# Reading the interface of a minibinder for arsenate reductase

Target, a bacterial arsenate reductase: MAKLDWMYHRKNCQTCQKTDGYLERKGISVNTIVDCKKEPMTFPEAKSLLKGVKKLYATKGTKVVEVDMASKPADPELISLMIGPSGKLRAPTIKNGDVLVIGFNEDMYGKALAGKK

Starting minibinder, 93 residues: SRRERREFHELAKAHFPLMDEVMPKYQAFKRRPTDEGAREILSMLDRLKGMAARLLQLARAGRMGQDYISLVRILQNQVAIFRRRVIEMARNH

Backbone model:
């Protein structure tokens, strides 16, 4: 059974419910789940999630943006991908190994969360 | 115009480092709330709020597009979140 490291999650969120369904269908569990209502994170607080991250995947509208962190993206770019209109980290957000995944898209999850050997 | 776009980028360069200066002071304040700490952080957040308001004006006047408007709205909301937290913690201290 695959286990992901960390997830930022909001109950009663439609997008998070899509993630929940995907993980259940794939038999994937998560070691640590943070409730966004109990621990709201602004960008300055969320920057620690980028530590060790090599690849960032984020939904932007109907599209998926992939960022190679070796390119050293500037804070405005990271904010546009990671932070919602409220000024808080988007939910769902998953960190697993050296990958950070923001939002939900089934193809994105298949690519980003594949249990590669 | 080009002038408003240039002014936007220059002001944004000042906004992010000032927010970075807030963070260690905010973390220290969380551990040990004081009236002096609250006043210092709120003064910095008021400056950031003013800068974000100006950034919004410049993005609109410069016709910089929705991505820039959305970015500035996020900055405004982040400042508001920290301001509320500091005020609430100071009242309970």
């Amino acid at each position: 059974m695959a286990k992901l490291d960390w997830m930022y999650h909001r109950k009663n969120c439609q997008t998070c419910q899509k993630t929940d369904g995907y993980l259940e269908r794939k038999g994937i569990s998560v070691n640590t789940i943070v409730d966004c209502k109990k621990e709201p994170m602004t960008f300055p607080e969320a920057k620690s999630l980028l530590k060790g991250v090599k690849k960032l995947y984020a939904t932007k509208g109907t599209k998926v943006v992939e960022v190679d962190m070796a390119s050293k993206p500037a804070d405005p770019e990271l904010i546009s991908l990671m932070i919602g209109p409220s000024g808080k980290l988007r939910a769902p957000t998953i960190k697993n190994g050296d990958v950070l995944v923001i939002g939900f898209n089934e193809d994105m999850y298949g690519k980003a969360l594949a249990g590669k050997k | 115009s080009r002038r408003e776009r240039r002014e936007f980028h220059e002001l944004a360069k000042a906004h992010f480092p000032l927010m970075d200066e807030v963070m260690p002071k905010y973390q220290a304040f969380k551990r040990r709330p004081t009236d002096e700490g609250a006043r210092e952080i709120l003064s910095m957040l008021d400056r950031l709020k003013g800068m974000a308001a100006r950034l919004l004006q410049l993005a609109r006047a410069g016709r910089m597009g929705q991505d820039y408007i959305s970015l500035v709205r996020i900055l405004q909301n982040q400042v508001a979140i920290f301001r509320r937290r500091v005020i609430e913690m100071a009242r309970n201290h």

The site on the target combines helical residues (Phe43, Pro44, Glu45, Lys47, Asp75, Pro76 and Ile79) with loop residues (Pro40, Thr42 and the stretch from Ile83 to Lys88). The binder meets it with helices 1 and 3.

All structures and binding effects here are computed, not measured, and may be mistaken. Each variant adds swaps to the binder that is best so far, called the reference, and is compared with it. The starting design is the first reference.

## 1. M23E

Met23, on binder helix 1, rests against target Pro44. What happens when glutamate takes its place?

The predicted effect is strongly negative, and the model finds no reliable binding arrangement. A carboxylate is probably a poor cover for the nonpolar proline ring, especially near target Glu45.

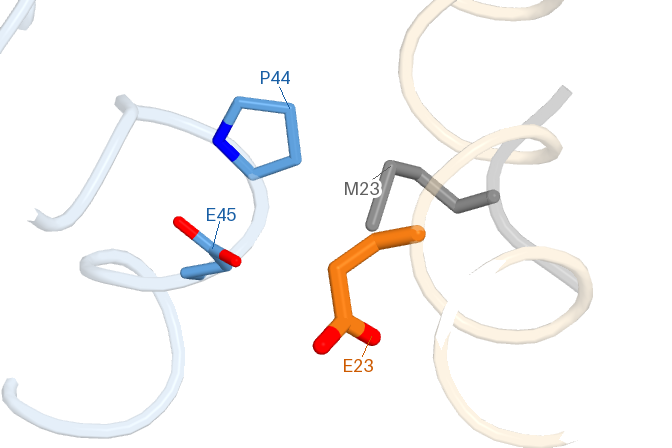
M23E is shown by target Pro44 and Glu45, with the old side chain gray, the new one orange and target residues blue, as in all the close-ups. Here and below, any dashes link polar atoms that lie close in one sampled model; the text follows the consensus of the predictions, so the two can differ.

## 2. L71A

Leu71, on binder helix 3, lies against target Pro76 and Ile79. How does alanine compare?

A large loss is predicted, with the binder's placement left uncertain. A lone methyl group likely cannot reach across this hydrophobic patch.

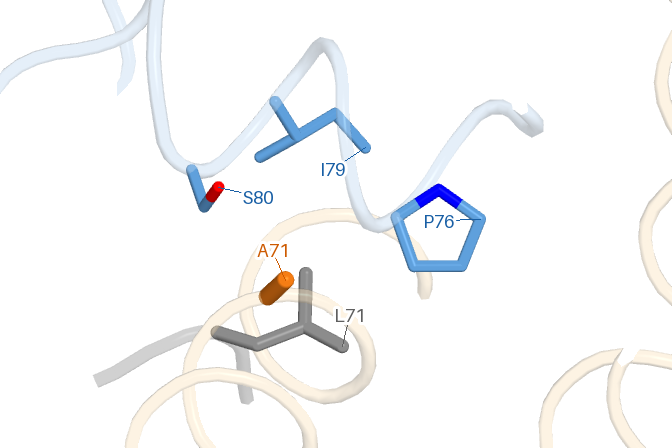
L71A is shown with target Pro76, Ile79 and Ser80.

## 3. M19Y + R85M

Binder Met19, on helix 1, touches target Pro44. Arg85, on helix 3, hydrogen-bonds to the backbone of target Pro40 and forms a salt bridge with Glu45. What do tyrosine and methionine do in their places?

The pair is predicted to impair binding severely, and no dependable complex emerges. Tyrosine may crowd the proline, and methionine cannot make arginine's polar bonds, but the two effects cannot be separated.

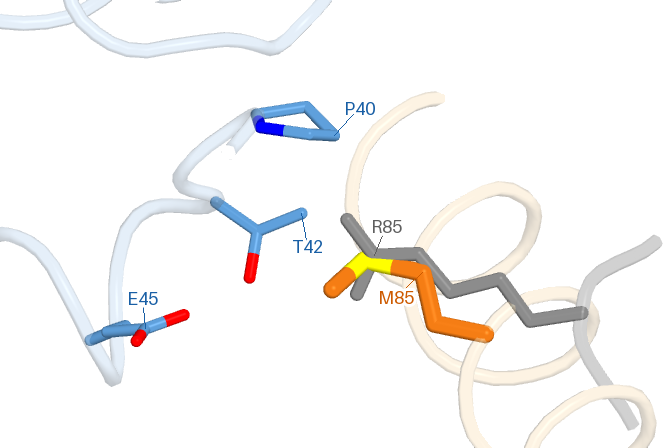
R85M is shown with target Pro40, Thr42 and Glu45.

## 4. F82H

Phe82, on binder helix 3, sits against target Thr42, Pro44 and Glu45. How does a smaller, polar ring fare?

It brings a predicted gain, and F82H enters the reference. His82 still lies against Thr42 and Glu45 and adds a hydrogen bond to Thr42. The Pro44 contact goes, as do those of binder Ile74 with target Gly84 and binder Ile81 with target Gly87. A ring that can hydrogen-bond plausibly suits these polar neighbours well enough to compensate.

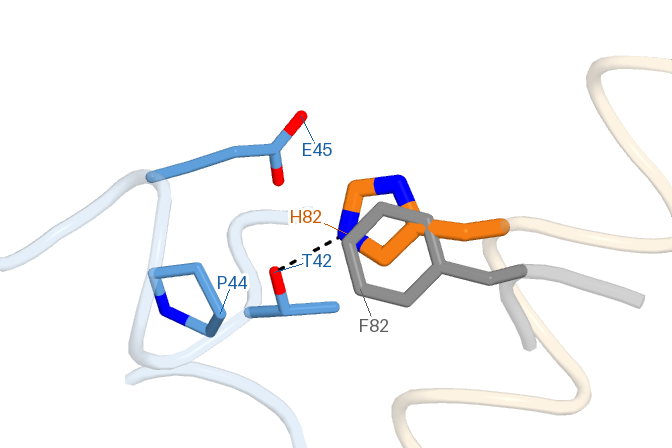
F82H is shown with target Thr42, Pro44 and Glu45.

## 5. I74Y

Ile74, on binder helix 3, nestles against target Ile79 and Ile83. What follows from a swap to tyrosine?

The swap is predicted to be highly damaging, and the binder has no settled position. The long, rigid ring may not fit beside the target's isoleucines.

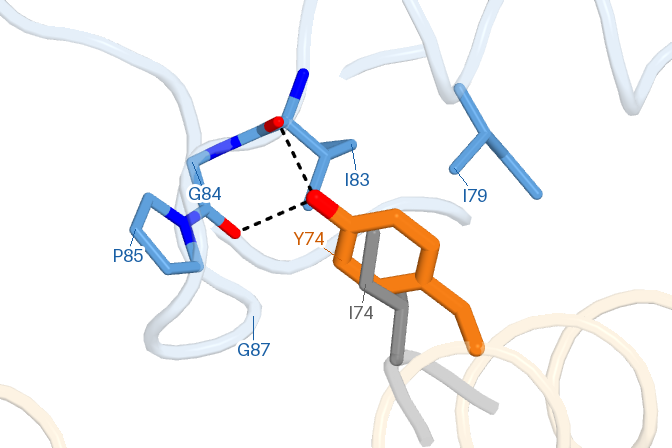
I74Y is shown with target Ile79, Ile83, Gly84, Pro85 and Gly87.

## 6. F16H

Phe16, on binder helix 1, covers target Asp75, Pro76 and Ile79. What does histidine do here?

The predicted effect is sharply negative. His16 only grazes Pro76 and Ile79. Unlike the surface facing binder position 82, this patch is largely nonpolar and probably needs a larger, more hydrophobic side chain.

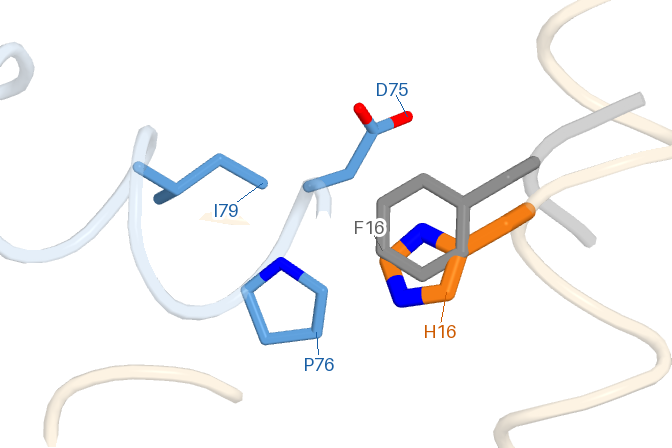
F16H is shown with target Asp75, Pro76 and Ile79.

## 7. I74F

Binder Ile74 contacts target Ile79 and Ile83. How does phenylalanine, a ring without tyrosine's hydroxyl, behave?

This too gives a large predicted loss and no trustworthy placement. The hydroxyl alone therefore cannot explain the tyrosine result, and aromatic bulk or shape is the likelier problem.

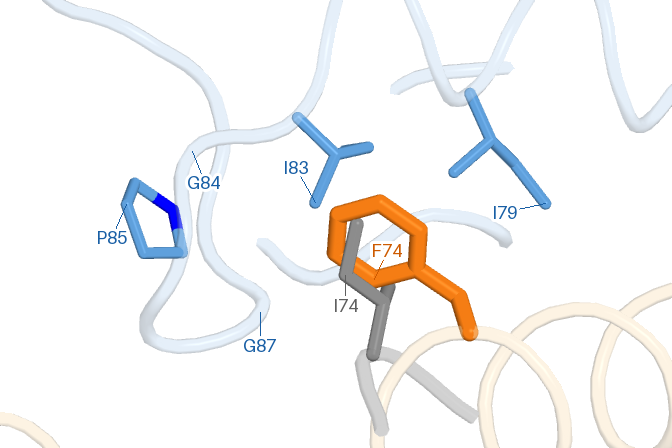
I74F is shown with target Ile79, Ile83, Gly84, Pro85 and Gly87.

## 8. L75W

Leu75, on binder helix 3, only brushes target Ile79. What comes of enlarging it to tryptophan?

The swap is predicted to impair binding greatly, leaving the complex poorly defined. So light an original contact explains little, though the indole may crowd the interface or the binder's own helices.

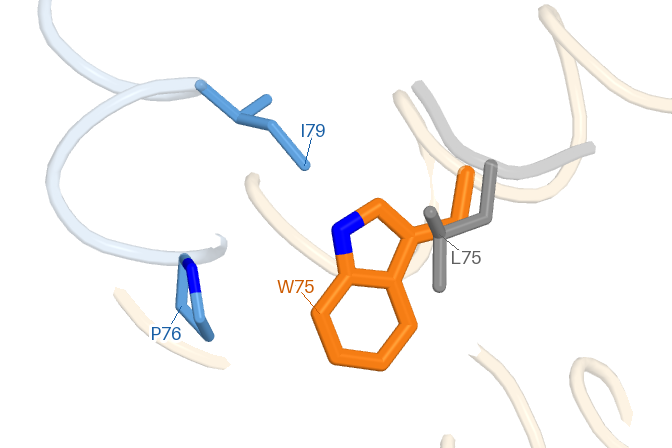
L75W is shown with target Pro76 and Ile79.

## 9. H82T

Binder His82 hydrogen-bonds to target Thr42 and leans on Thr42 and Glu45. How does threonine compare?

A large loss is predicted. Thr82 hardly reaches Thr42, although binder Arg85 now rests on target Pro40. Polarity alone seems insufficient, and the position probably also needs a ring's reach.

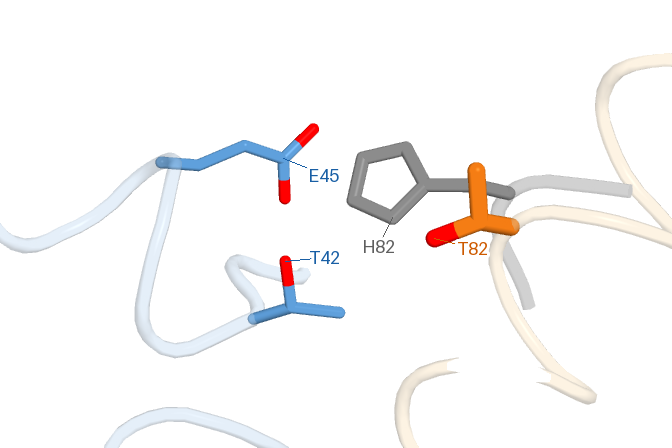
H82T is shown with target Thr42 and Glu45.

## 10. M23K

Binder Met23 lies on target Pro44. What does a positive charge do here?

Lysine is predicted to be very damaging, and the model cannot place the binder with confidence. Since both charges fare badly, the likely need is nonpolar cover for the proline.

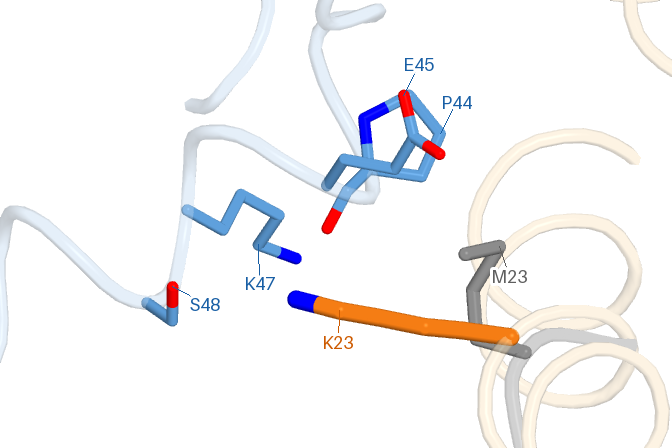
M23K, laid onto the reference's pose, is shown with target Pro44, Glu45, Lys47 and Ser48.

## 11. Q78R

Gln78, on binder helix 3, touches target Thr42, Phe43 and Gly87 and hydrogen-bonds to the Phe43 backbone. What happens with arginine?

The predicted effect is strongly negative, with no reliable docked arrangement. A longer, charged side chain may not fit so close to the target's backbone.

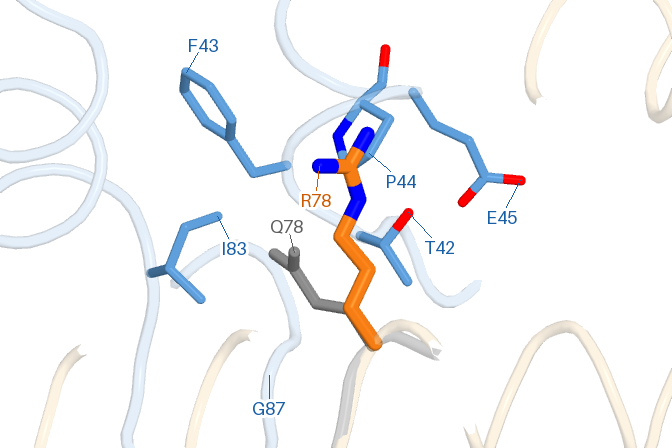
Q78R, laid onto the reference's pose, is shown with target Thr42, Phe43, Pro44, Glu45, Ile83 and Gly87.

## 12. Q78S + R85I

Binder Gln78 bonds to the backbone of target Phe43, while binder Arg85 holds target Pro40 and Glu45. How do two shorter side chains fare?

Together they give a large predicted loss. Ser78 touches Thr42 and bonds to the backbone of target Gly87, but loses Phe43. Ile85 merely skims Pro40 and makes no salt bridge. Either swap, or both, could be responsible.

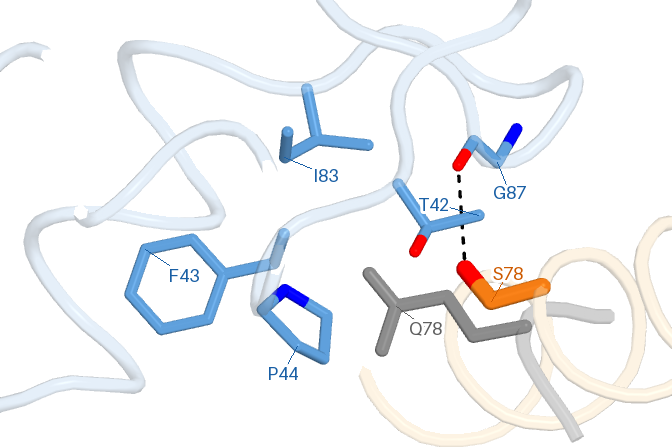
Q78S is shown with target Thr42, Phe43, Pro44, Ile83 and Gly87.

## 13. R85F

Binder Arg85 links the backbone of target Pro40 with the charge of Glu45. What does phenylalanine do as the only swap?

It is predicted to impair binding. Phe85 makes no lasting contact with the target. This suggests that arginine's polar bonds matter, and that losing them contributes to the results of variants 3 and 12.

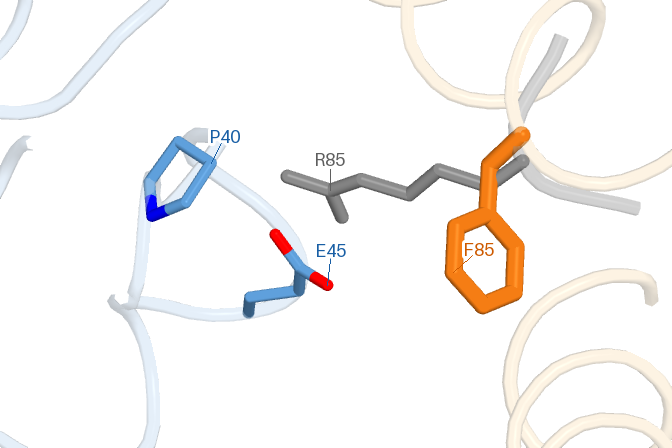
R85F is shown with target Pro40 and Glu45.

## 14. I74P + H82R

Binder Ile74 meets target Ile79 and Ile83, and binder His82 meets target Thr42 and Glu45. What follows from proline and arginine at these positions?

The pair is predicted to be severely damaging, and the binding arrangement becomes uncertain. Proline may distort helix 3, and arginine may not reproduce histidine's fit, but neither swap is tested alone.

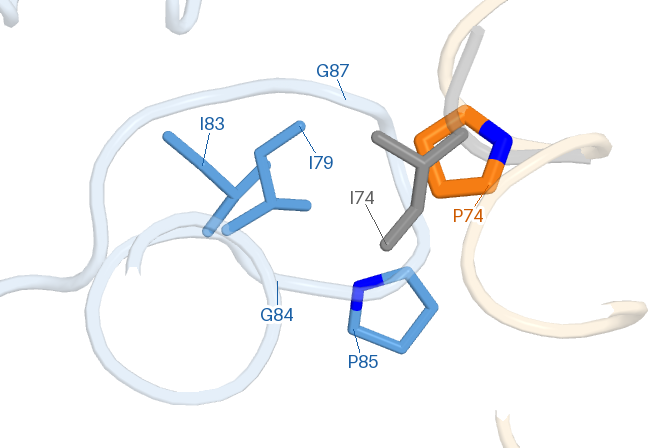
I74P, laid onto the reference's pose, is shown with target Ile79, Ile83, Gly84, Pro85 and Gly87.

## 15. Y26R

Tyr26, on binder helix 1, makes only glancing contact with target Glu45. What does arginine do beside this acid?

The result is a large predicted loss. Arg26 does form a salt bridge with Glu45, and binder Ile74 regains target Gly84, but binder His82 loses its contact with Glu45. The new bridge may disturb the existing fit, though the contacts do not readily explain a loss this large.

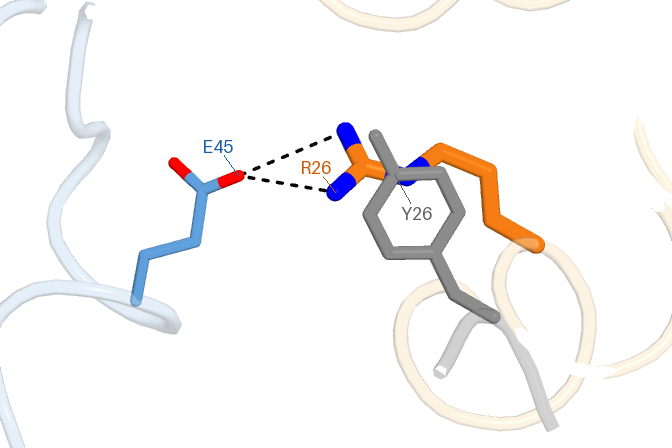
Y26R is shown with target Glu45.

## 16. D20E + Q78S

Asp20, on binder helix 1, pairs with target Lys47 and lies near the like-charged Asp75. Binder Gln78 touches target Thr42, Phe43 and Gly87. How do glutamate and serine compare?

The predicted effect is negative. Glu20 keeps both the salt bridge and the nearby like charge, while Ser78 touches only Thr42. The lost backbone hydrogen bond to Phe43 is a plausible cause, but D20E may contribute.

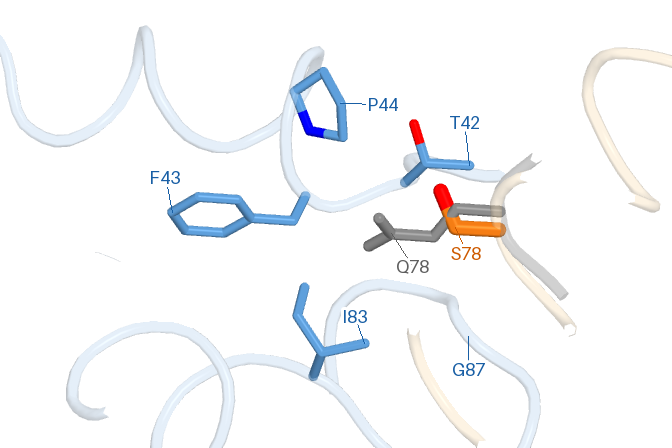
Q78S is shown with target Thr42, Phe43, Pro44, Ile83 and Gly87.

## 17. N77Q

Asn77, on binder helix 3, hydrogen-bonds to the backbone of target Pro85 and rests on Ser86. What does a longer amide do?

The swap is predicted to improve binding, so N77Q joins F82H in the reference. Gln77 keeps the Pro85 bond and loses the Ser86 contact. The contacts do not explain the gain, although extra length might allow a more relaxed bond.

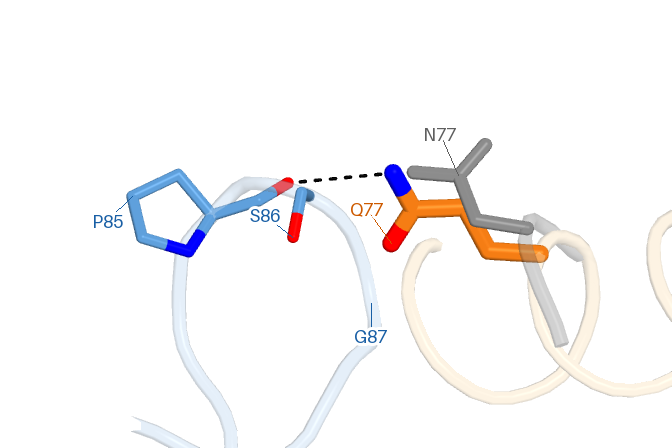
N77Q is shown with target Pro85, Ser86 and Gly87.

## 18. F16I

Binder Phe16 spans target Asp75, Pro76 and Ile79. How does a branched hydrophobic side chain fare?

A loss is predicted. Ile16 keeps the same partners and binder Ile81 regains target Gly87, but binder Met19 loses target Pro44. Taken with the histidine result, this suggests that hydrophobicity maintains the local contacts, while phenylalanine's broad ring seats helix 1 better.

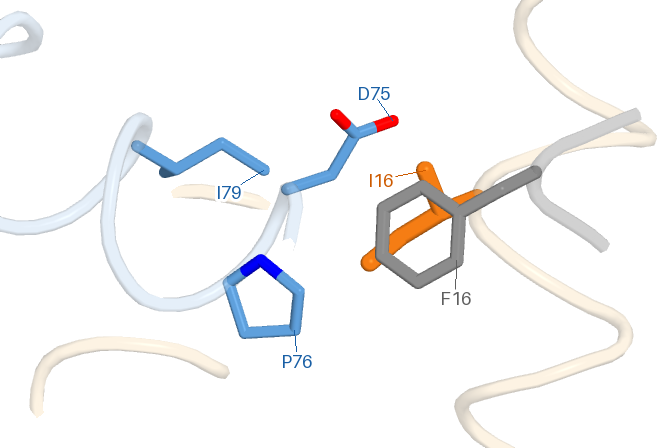
F16I is shown with target Asp75, Pro76 and Ile79.

## 19. Y68H + Q78N

Tyr68, on binder helix 3, has no persistent target contact. In the current reference, binder Gln78 touches target Thr42 and Pro44 and bonds to the backbones of Phe43 and Gly87. What do histidine and asparagine bring?

The pair is predicted to be advantageous, and both swaps enter the reference. His68 also has no stable target contact, Asn78 keeps glutamine's contacts, and binder Gln77 gains a hydrogen bond to the Gly87 backbone. The shorter amide may draw helix 3 closer to the loop, but neither swap can be credited alone.

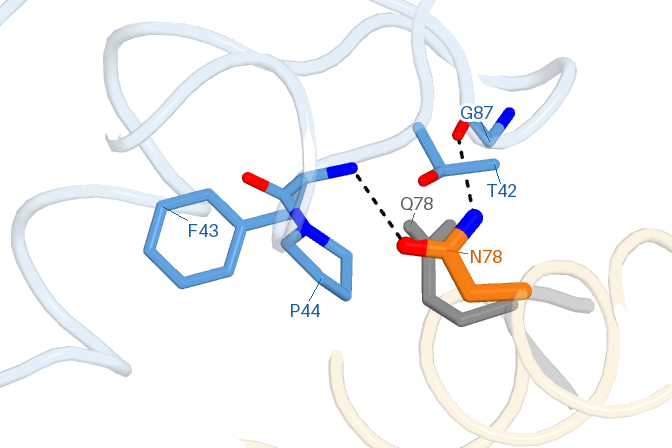
Q78N is shown with target Thr42, Phe43, Pro44 and Gly87.

## The final design

The best design carries Y68H + N77Q + Q78N + F82H. Its predicted binding is far better than that of the start, and its interface is modelled with confidence.

Final sequence: SRRERREFHELAKAHFPLMDEVMPKYQAFKRRPTDEGAREILSMLDRLKGMAARLLQLARAGRMGQDHISLVRILQQNVAIHRRRVIEMARNH

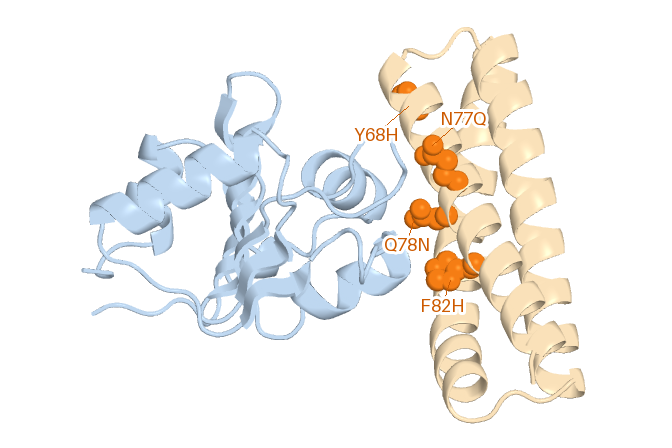
The whole final complex is shown with the target pale blue, the binder pale orange and the side chains that differ from the start as orange spheres.

## What this target wants

The predictions favor hydrophobic cover for the target's nonpolar patches: binder Phe16 and Leu71 over Pro76 and Ile79, binder Ile74 against Ile79 and Ile83, and binder Met23 on Pro44.

Along the target's loops, they favor polar groups with the right reach. Binder Gln77 bonds to the backbones of Pro85 and Gly87, and an amide at binder position 78 to those of Phe43 and Gly87. Binder His82 bonds to Thr42, and binder Arg85 to Pro40 and Glu45. The final design also keeps binder Met19 on target Pro44, Asp20 paired with target Lys47, and Ile81 against target Thr42 and Lys88, though no variant tests these alone.

In the binder, the predictions argue against charge at 23, smaller side chains at 16 and 71, aromatic rings at 74, tryptophan at 75, arginine at 26 or 78, threonine at 82 and nonpolar replacements at 85. An added salt bridge does not guarantee a predicted gain, and the favored swaps here all stay close to the original side chain's shape.